# Editing a minibinder against a Mytilus globin

A tyrosine on one of the helices of a Mytilus globin marked this binding site, with lysines and arginines around it. An 87-residue minibinder against this target was edited in successive candidates, each made from and compared with the baseline, the best design so far. All structures and changes in binding described here were predicted, not measured.

Target sequence: MSQNGTNELLSEEEEHAVKESWTVIWNDKKTNGIKIFVKLFTLYPDAISRFKDFNGLTLEEVKVHKKLRAHALSVIYALKSFIDNLDDVETLVELVKKNASNHVERNVTEKQIMWLKPVFIDILEEIMGDEMTDVHRTAWNKLFNAIKSLWKQEQDSVIAQQTEAS

Starting binder: MSKIEKELEKYLKKAEKLFKEWEDKDDEIGDLLEIAVLFVEQSLDDYETLINTPRLIKRYKKLIKIAEKVKKLPKPGNAEKIHKLLF

In silico complex, binder last:
């Protein structure tokens, strides 16, 4: 069934694939969230300094940091809100825009989301193995690209409003 | 530090202490309150944003009330309410 709204990014099959494979991450969310962050910092070491809590730390110091689990859970629960609303495009768009707007105040841009995409998909591939299909890959890629586009659009709008007020 | 900033700091440290009591629970409420601790600590590092965002202070007040209720008697829907307040 086609979604009416922002766009037809996910087919019914693609939406099912995202929801099904999401449970793989969700069912072990603390472990998987930490794996995602460790892989992110392994592949993109410059990302460490973008987190105030981790700035100046080595990857080994981050791995034992008391706030690592909270940061990982924060990402997991934000994604959960998006996944739970795949069938309600208006709500999904507003959730992503709210998420984007909240990160402007924290000086976090869509670039961190672009680092997250390949890392998340790679972790999902590792867990699912042969159960990961081209439908899964296409669906997750589409979802992350839509999130990035909405993030950029909303953050550009917020920044433009701040510039006009000055 | 202004009087308002001192009162906010006292209030948020109280919230942080309450939320940390839940940190080791292996459920969604525990997860969400652990995230809330992270957000409180970020607010304590940036009073200018906190003072200029009254909705954020109201959000913490609602989170504290839910956390106190859950400590006494967890109810269905508590996790969803906390989730919506944080995200």
């Amino acid at each position: 069934m086609s979604q009416n709204g922002t766009n037809e990014l996910l087919s019914e099959e693609e939406e099912h694939a995202v929801k099904e494979s999401w449970t793989v991450i969700w069912n072990d969310k603390k472990t998987n969230g930490i794996k995602i962050f460790v892989k992110l910092f392994t592949l993109y070491p410059d990302a460490i300094s973008r987190f105030k809590d981790f700035n100046g730390l080595t990857l080994e110091e981050v791995k034992v940091h008391k706030k690592l689990r909270a940061h990982a859970l924060s990402v997991i629960y934000a994604l959960k809100s998006f996944i739970d609303n795949l069938d309600d495009v208006e709500t999904l768009v507003e959730l992503v825009k709210k998420n984007a707007s909240n990160h402007v105040e924290r000086n976090v841009t869509e670039k961190q989301i672009m680092w997250l995409k390949p890392v998340f998909i790679d972790i999902l591939e590792e867990i699912m193995g042969d159960e990961m299909t081209d439908v899964h890959r296409t669906a997750w890629n589409k979802l992350f690209n839509a999130i990035k586009s909405l993030w950029k659009q909303e953050q550009d709008s917020v920044i433009a409003q701040q510039t006009e007020a000055s | 530090m202004s009087k308002i900033e001192k009162e906010l700091e006292k209030y948020l440290k109280k919230a942080e202490k309450l939320f940390k009591e839940w940190e080791d629970k292996d459920d969604e409420i525990g997860d969400l309150l652990e995230i809330a601790v992270l957000f409180v600590e970020q607010s304590l590092d940036d009073y200018e944003t906190l003072i200029n965002t009254p909705r954020l202070i109201k959000r913490y007040k609602k989170l504290i009330k839910i956390a106190e209720k859950v400590k006494k008697l967890p109810k269905p829907g508590n996790a969803e309410k906390i989730h919506k307040l944080l995200f």

At the start, binder D31, L32, I35, H83 and F87 surrounded target Y77, while acidic side chains paired with target K29, K30, K67 and R69. Edited positions always belong to the binder.

## Candidate 1

The edit was D to Q at position 26, a loop residue that formed a salt bridge with target K30. The candidate was predicted to bind far worse and was dropped. It could not be placed reliably on the target, perhaps because a neutral amide cannot replace a charge pair.

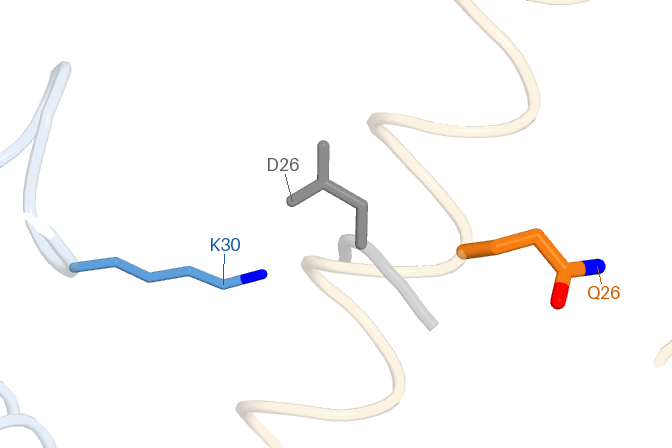
D to Q at position 26 beside target K30, with the old side chain gray, the new one orange and target residues blue. Dashes in these pictures mark polar contacts in a single prediction; the text follows the consensus of the predictions, so the two can differ.

## Candidate 2

Three edits came together: L to F at position 32, E to W at position 34 and F to W at position 87. L32 had touched target Y77, E34 target R69 and A70, and F87 target S74, Y77 and A78. Predicted binding was far worse, and the baseline stayed. No dependable pose emerged. Added bulk or the loss of the salt bridge to target R69 could have been responsible.

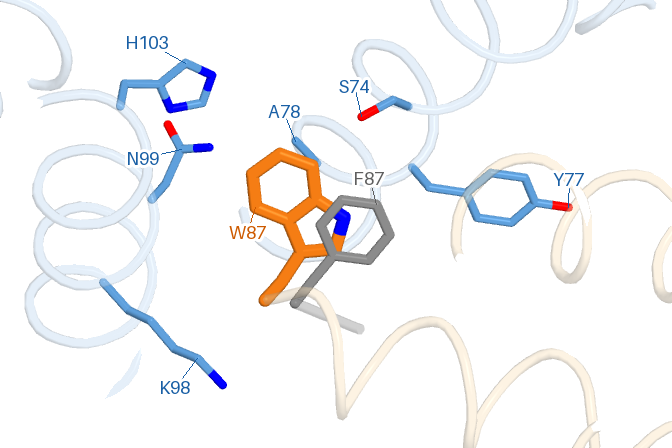
F to W at position 87, with target residues including S74, Y77 and A78.

## Candidate 3

L to E at position 50 changed a loop residue that had no consistent target contact. This candidate was predicted to bind better and became the baseline. E50 lay near target E105, a like charge, which does not explain a gain. Binder Q42 acquired a hydrogen bond to target R106, so the benefit may have been indirect.

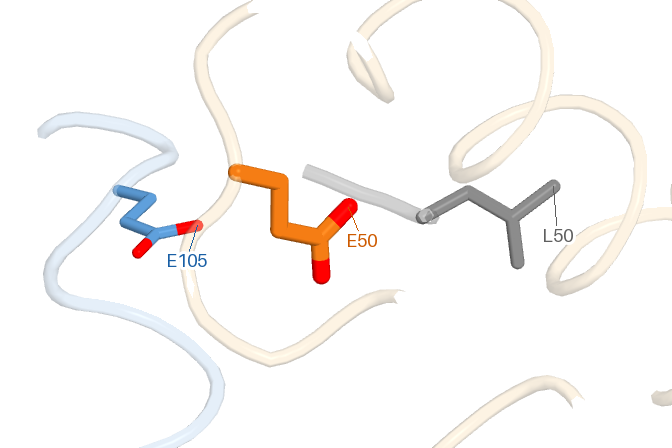
L to E at position 50, with target E105.

## Candidate 4

The edits were E to R at position 28, E to Q at position 41 and E to L at position 50. E28 had rested against target W26, E41 had paired with target K67, and E50 had sat near target E105. The result was predicted to bind far worse and was discarded. Its placement was uncertain. Removing three acids and adding a base probably suited this lysine-rich site poorly.

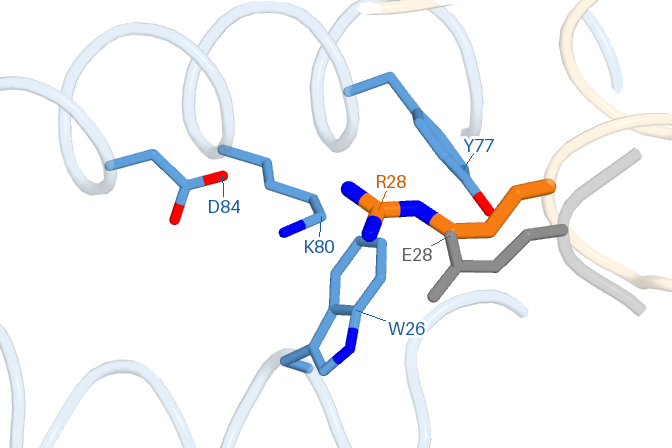
E to R at position 28, with target W26, Y77, K80 and D84.

## Candidate 5

This candidate combined D to E at position 31, E to Y at position 34 and E to N at position 50. D31, in helix 2, had formed salt bridges with target K29 and K30, touched target L73 and hydrogen-bonded to target Y77. E34 had paired with target R69, and E50 had neighbored target E105. Binding was predicted to be far worse, so the baseline held. With no trustworthy pose, the cause stayed open, though the longer glutamate may have fitted position 31 badly.

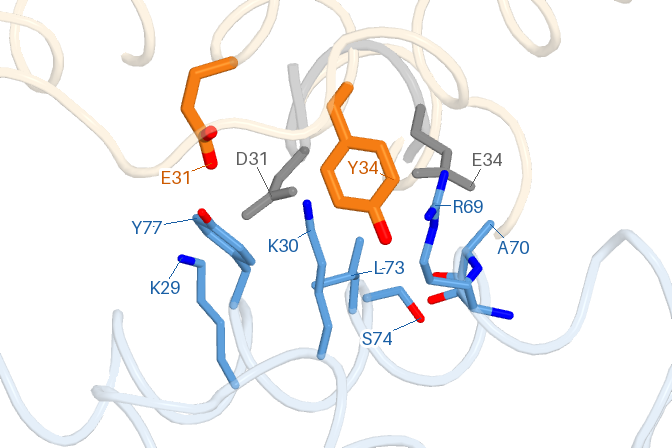
D to E at position 31 and E to Y at position 34, with target residues including K29, K30, R69 and Y77.

## Candidate 6

D to N at position 46 altered a helix 2 residue that formed a salt bridge with target K52. The candidate was predicted to bind far worse and was not kept. It had no reliable pose. Since asparagine nearly matches aspartate in shape, the charge was probably what mattered.

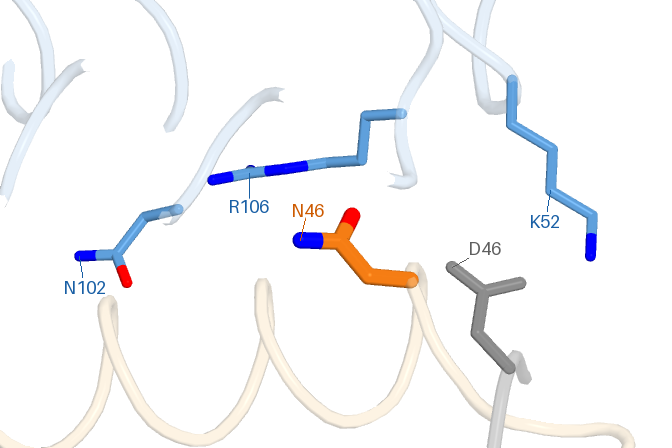
D to N at position 46, with target K52, N102 and R106.

## Candidate 7

The edits were D to A at position 27, D to A at position 31 and H to N at position 83. Both aspartates had paired with target K29 and K30. H83, in helix 4, had hydrogen-bonded to the backbone of target Y77 and touched target K80 and S81. Far worse predicted binding left the baseline in place. The complex could not be modelled with confidence, plausibly because two lysines lost their partners while the contacts around target Y77 were also disturbed.

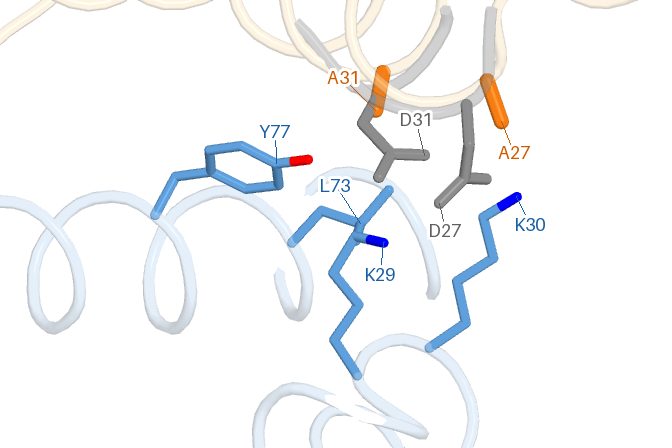
D to A at positions 27 and 31, with target K29, K30, L73 and Y77.

## Candidate 8

Helix 3 received L to K at position 56 and R to S at position 59. L56 had made no lasting contact, and R59 had sat near the like charge of target K98. The pair was predicted to bind better and was carried forward. K56 grazed target N102, while S59 had no regular partner. Binder T49 and N52 gained hydrogen bonds to target E105 and N102, respectively. Reduced repulsion may have helped, although binder R55 now approached target K98.

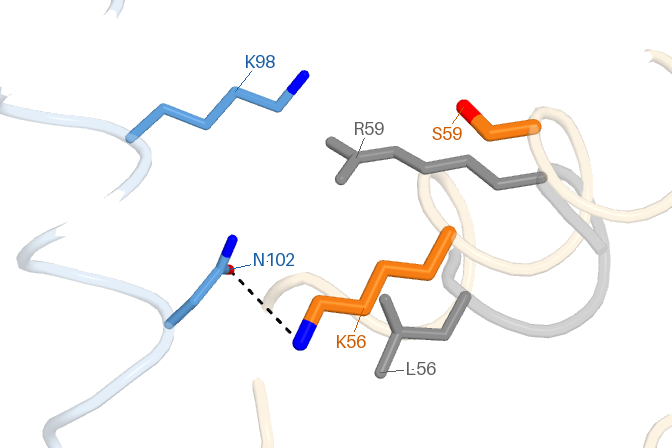
R to S at position 59 and L to K at position 56, with target K98 and N102.

## Candidate 9

E to S at position 41 came with H to R at position 83. E41 had formed a salt bridge with target K67, and H83 had lain against target Y77, K80 and S81. Predicted to bind far worse, the candidate was set aside. S41 made only a hydrogen bond to target K67, R83 found no stable contact, and binder E28, Q42 and T49 lost contacts too. Either edit could have loosened the interface.

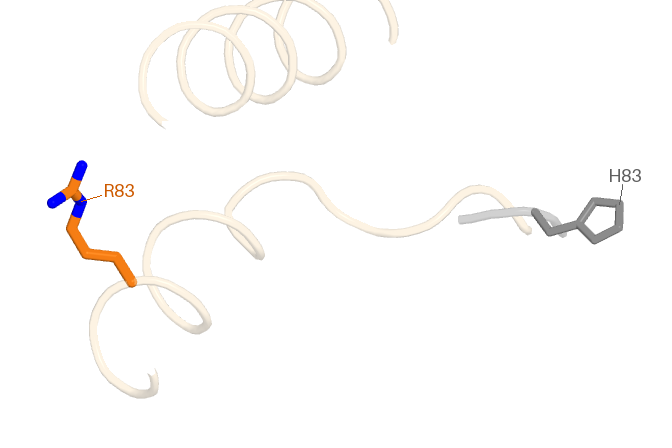
H to R at position 83, with no target residue near enough to be drawn.

## Candidate 10

The edits were T to E at position 49, I to P at position 51 and K to T at position 56. T49 had hydrogen-bonded to target E105, I51 had lacked a steady partner, and K56 had brushed target N102. The prediction was for far worse binding, and none was kept. E49 paired with target K52, while P51 and T56 made no consistent contact. Binder Q42, E50 and N52 lost contacts and binder D45 neared the like charge of target D53, which likely outweighed the new salt bridge.

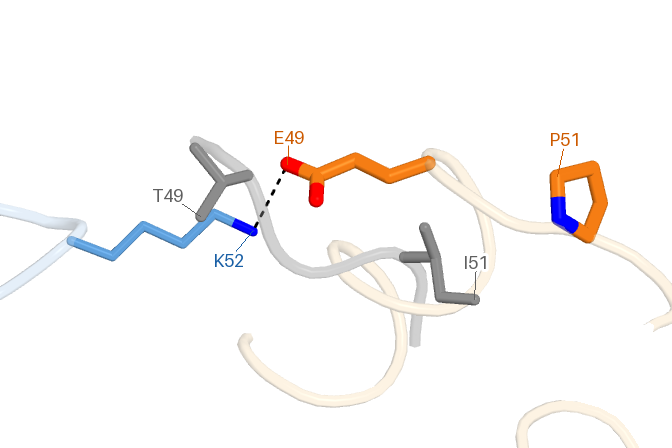
T to E at position 49 and I to P at position 51, with target K52.

## Candidate 11

F to Q at position 39 replaced a helix 2 ring that leaned on target S74. Predicted binding was about the same, and the baseline retained F39. Q39 did not maintain the contact, which suggests that it had contributed little.

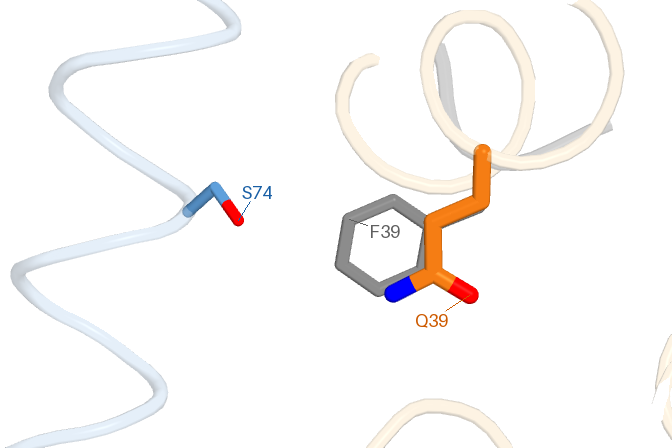
F to Q at position 39, with target S74.

## Candidate 12

This candidate joined E to D at position 50, L to M at position 63 and V to A at position 70. E50 had rested against target E105, while the other two, in helix 3, had no regular target contact. It was predicted to bind better, and all three edits entered the baseline. D50 still touched target E105, binder M63 and A70 stayed off the interface, and binder N52 lost its hydrogen bond to target N102. These contacts do not explain the gain.

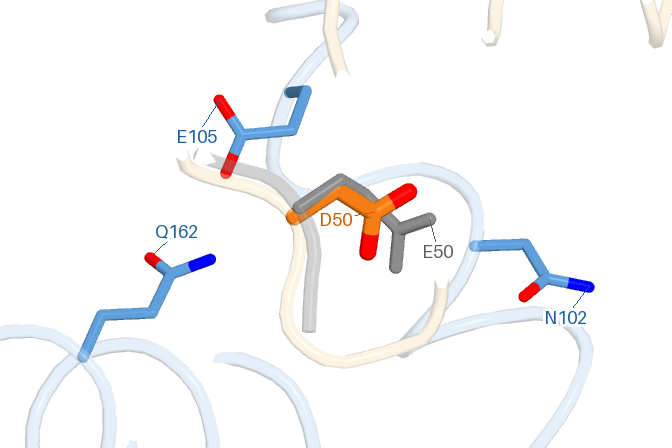
E to D at position 50, with target N102, E105 and Q162.

## Candidate 13

The edits were D to A at position 31, I to R at position 35 and L to K at position 85. D31 had linked target K29, K30 and Y77, I35 had nestled against target L73, S74 and Y77, and L85 had skimmed target K98. The candidate was predicted to bind far worse and was rejected. No convincing pose was found. Losing an acid and adding bases near target lysines, with one charge on a largely nonpolar patch, was a likely cause.

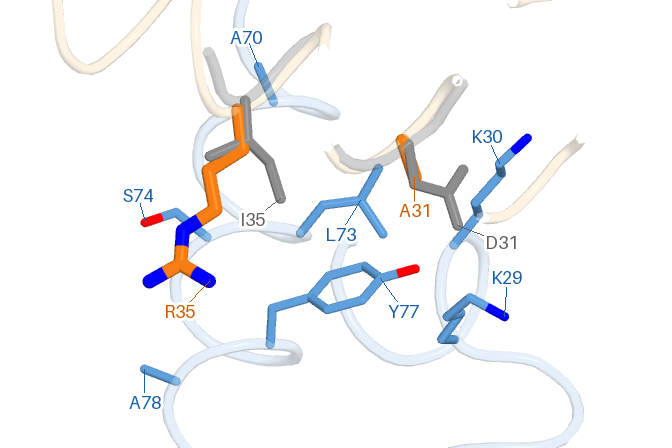
D to A at position 31 and I to R at position 35, with target residues including K29, K30, L73 and Y77.

## Candidate 14

I to P at position 51 was made alone, at a loop residue that by now touched target V158 and Q161. Predicted binding was essentially unchanged, so I51 stayed. P51 only brushed target Q162. The isoleucine contacts thus seemed dispensable, and the loss in candidate 10 more likely involved its other edits.

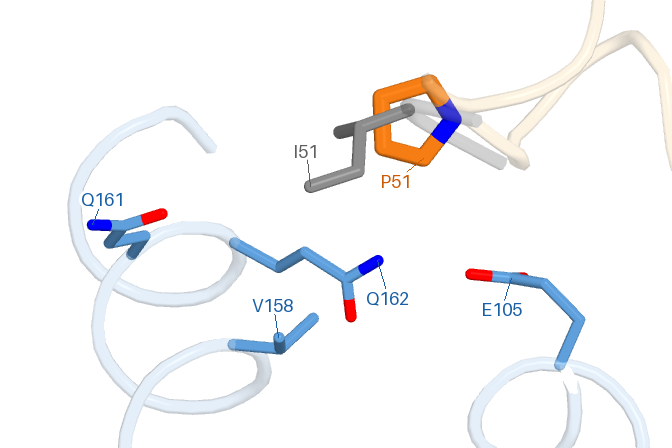
I to P at position 51, with target E105, V158, Q161 and Q162.

## Candidate 15

D to I at position 46 accompanied N to P at position 52. D46 had paired with target K52 and R106 and touched target E105, while binder N52 had hydrogen-bonded to target S101. This combination was predicted to bind worse and was dropped. I46 kept only the contact with target E105, P52 had no steady partner, and binder D50 and R55 lost their packing. The missing charge may have been to blame, as may a proline in helix 3.

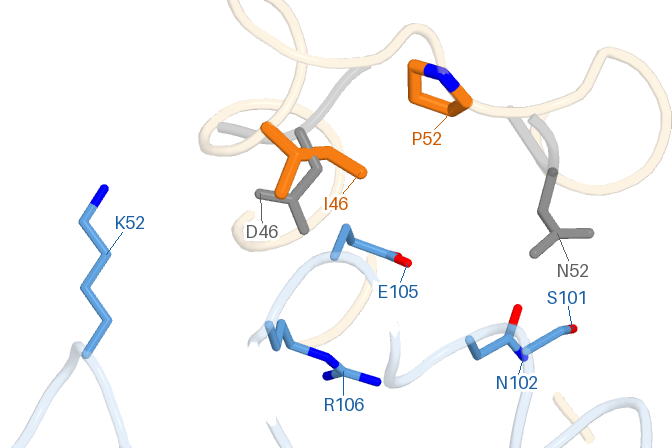
D to I at position 46 and N to P at position 52, with target residues including K52, S101 and R106.

## Candidate 16

The edits were E to I at position 34, K to L at position 56 and F to R at position 87. E34 had paired with target R69, K56 had touched target N102, and F87 had covered target S74, Y77 and A78. Binding was predicted to be worse, and the baseline stood. I34 touched only target A70, and L56 lost contact. R87 shifted to target S81 and L95, keeping a backbone hydrogen bond to target K98. The lost salt bridge and aromatic packing were both plausible costs.

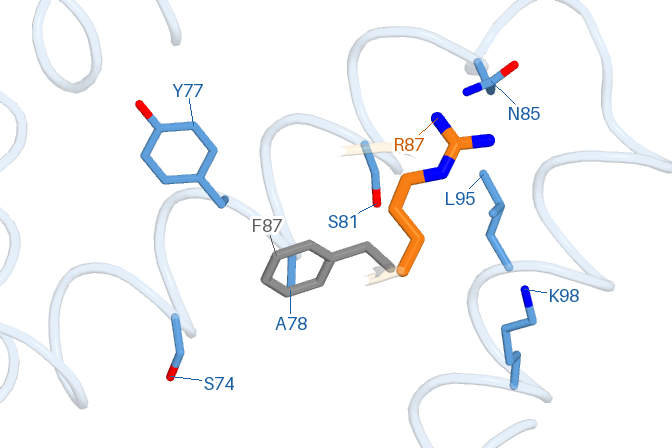
F to R at position 87, with target residues including Y77, S81, L95 and K98.

## Candidate 17

This candidate carried L to I at position 32, I to Y at position 35 and L to W at position 85. L32 had touched target Y77, I35 target L73, S74 and Y77, and L85, only lightly, target K98. It was predicted to bind worse and was not adopted. I32 and Y35 kept the same partners, while W85 had none. Binder E28 moved from target W26 to target Y77, and binder D26 lost its salt bridge to target K30, hinting that the reshaped side chains had displaced their neighbors.

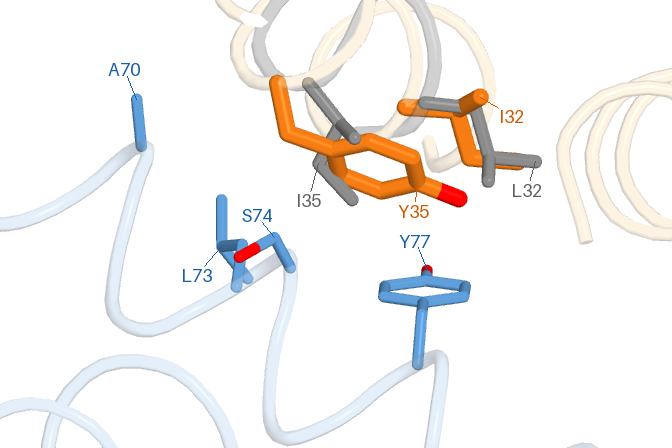
I to Y at position 35 and L to I at position 32, with target A70, L73, S74 and Y77.

## Candidate 18

The edits were L to V at position 32, L to A at position 38 and I to E at position 51. L32 had met target Y77, L38 target A70 and H71, and I51 target V158 and Q161. Predicted binding was far worse, and the edits were discarded. V32 still reached target Y77, but A38 hardly reached target A70, E51 lost contact, and binder E41 neared the like charge of target D53. Thinner nonpolar packing along helix 2 may have let the binder shift.

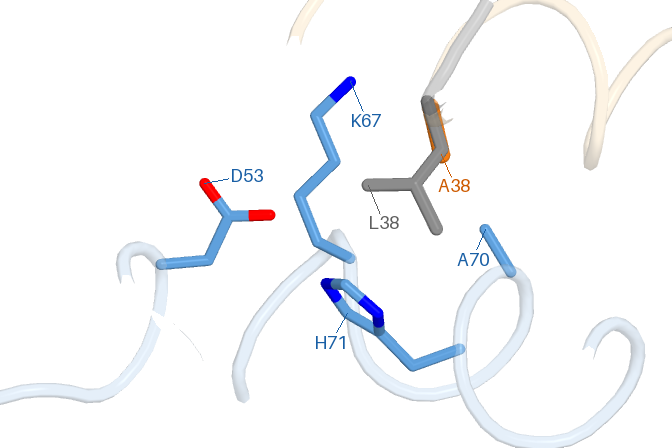
L to A at position 38, with target D53, K67, A70 and H71.

## The resulting design

Candidate 12 was the best overall, predicted to bind far better than the start and modelled with a confident interface. It differed from the start by L to D at position 50, L to K at position 56, R to S at position 59, L to M at position 63 and V to A at position 70.

Final binder: MSKIEKELEKYLKKAEKLFKEWEDKDDEIGDLLEIAVLFVEQSLDDYETDINTPRKIKSYKKMIKIAEKAKKLPKPGNAEKIHKLLF

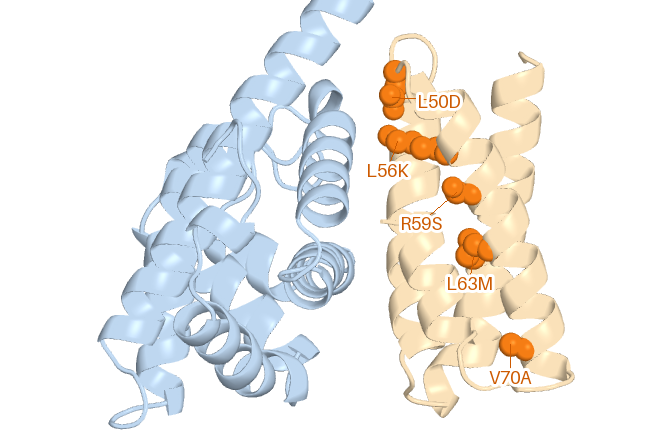
The final complex, with the target pale blue, the binder pale orange and side chains that differ from the start as orange spheres.

## What this target wants

The predictions favored a nonpolar core along the target helix bearing Y77: medium-sized aliphatic side chains at binder positions 32, 35 and 38, with histidine at 83 and phenylalanine at 87. Around it they favored acids facing the target's bases. Single edits supported binder D26, opposite target K30, and binder D46, opposite target K52 and R106. Support for the acids at positions 28, 31, 34 and 41, and for the core itself, came only from combined edits.

An acid was also preferred to leucine at binder position 50, and lysine at 56 was favored together with serine at 59. Position 39 tolerated glutamine, and position 51 proline. The changes to avoid, by these predictions, were neutralizing the salt-bridging acids, putting arginine into the core, and markedly enlarging or shrinking the core's side chains.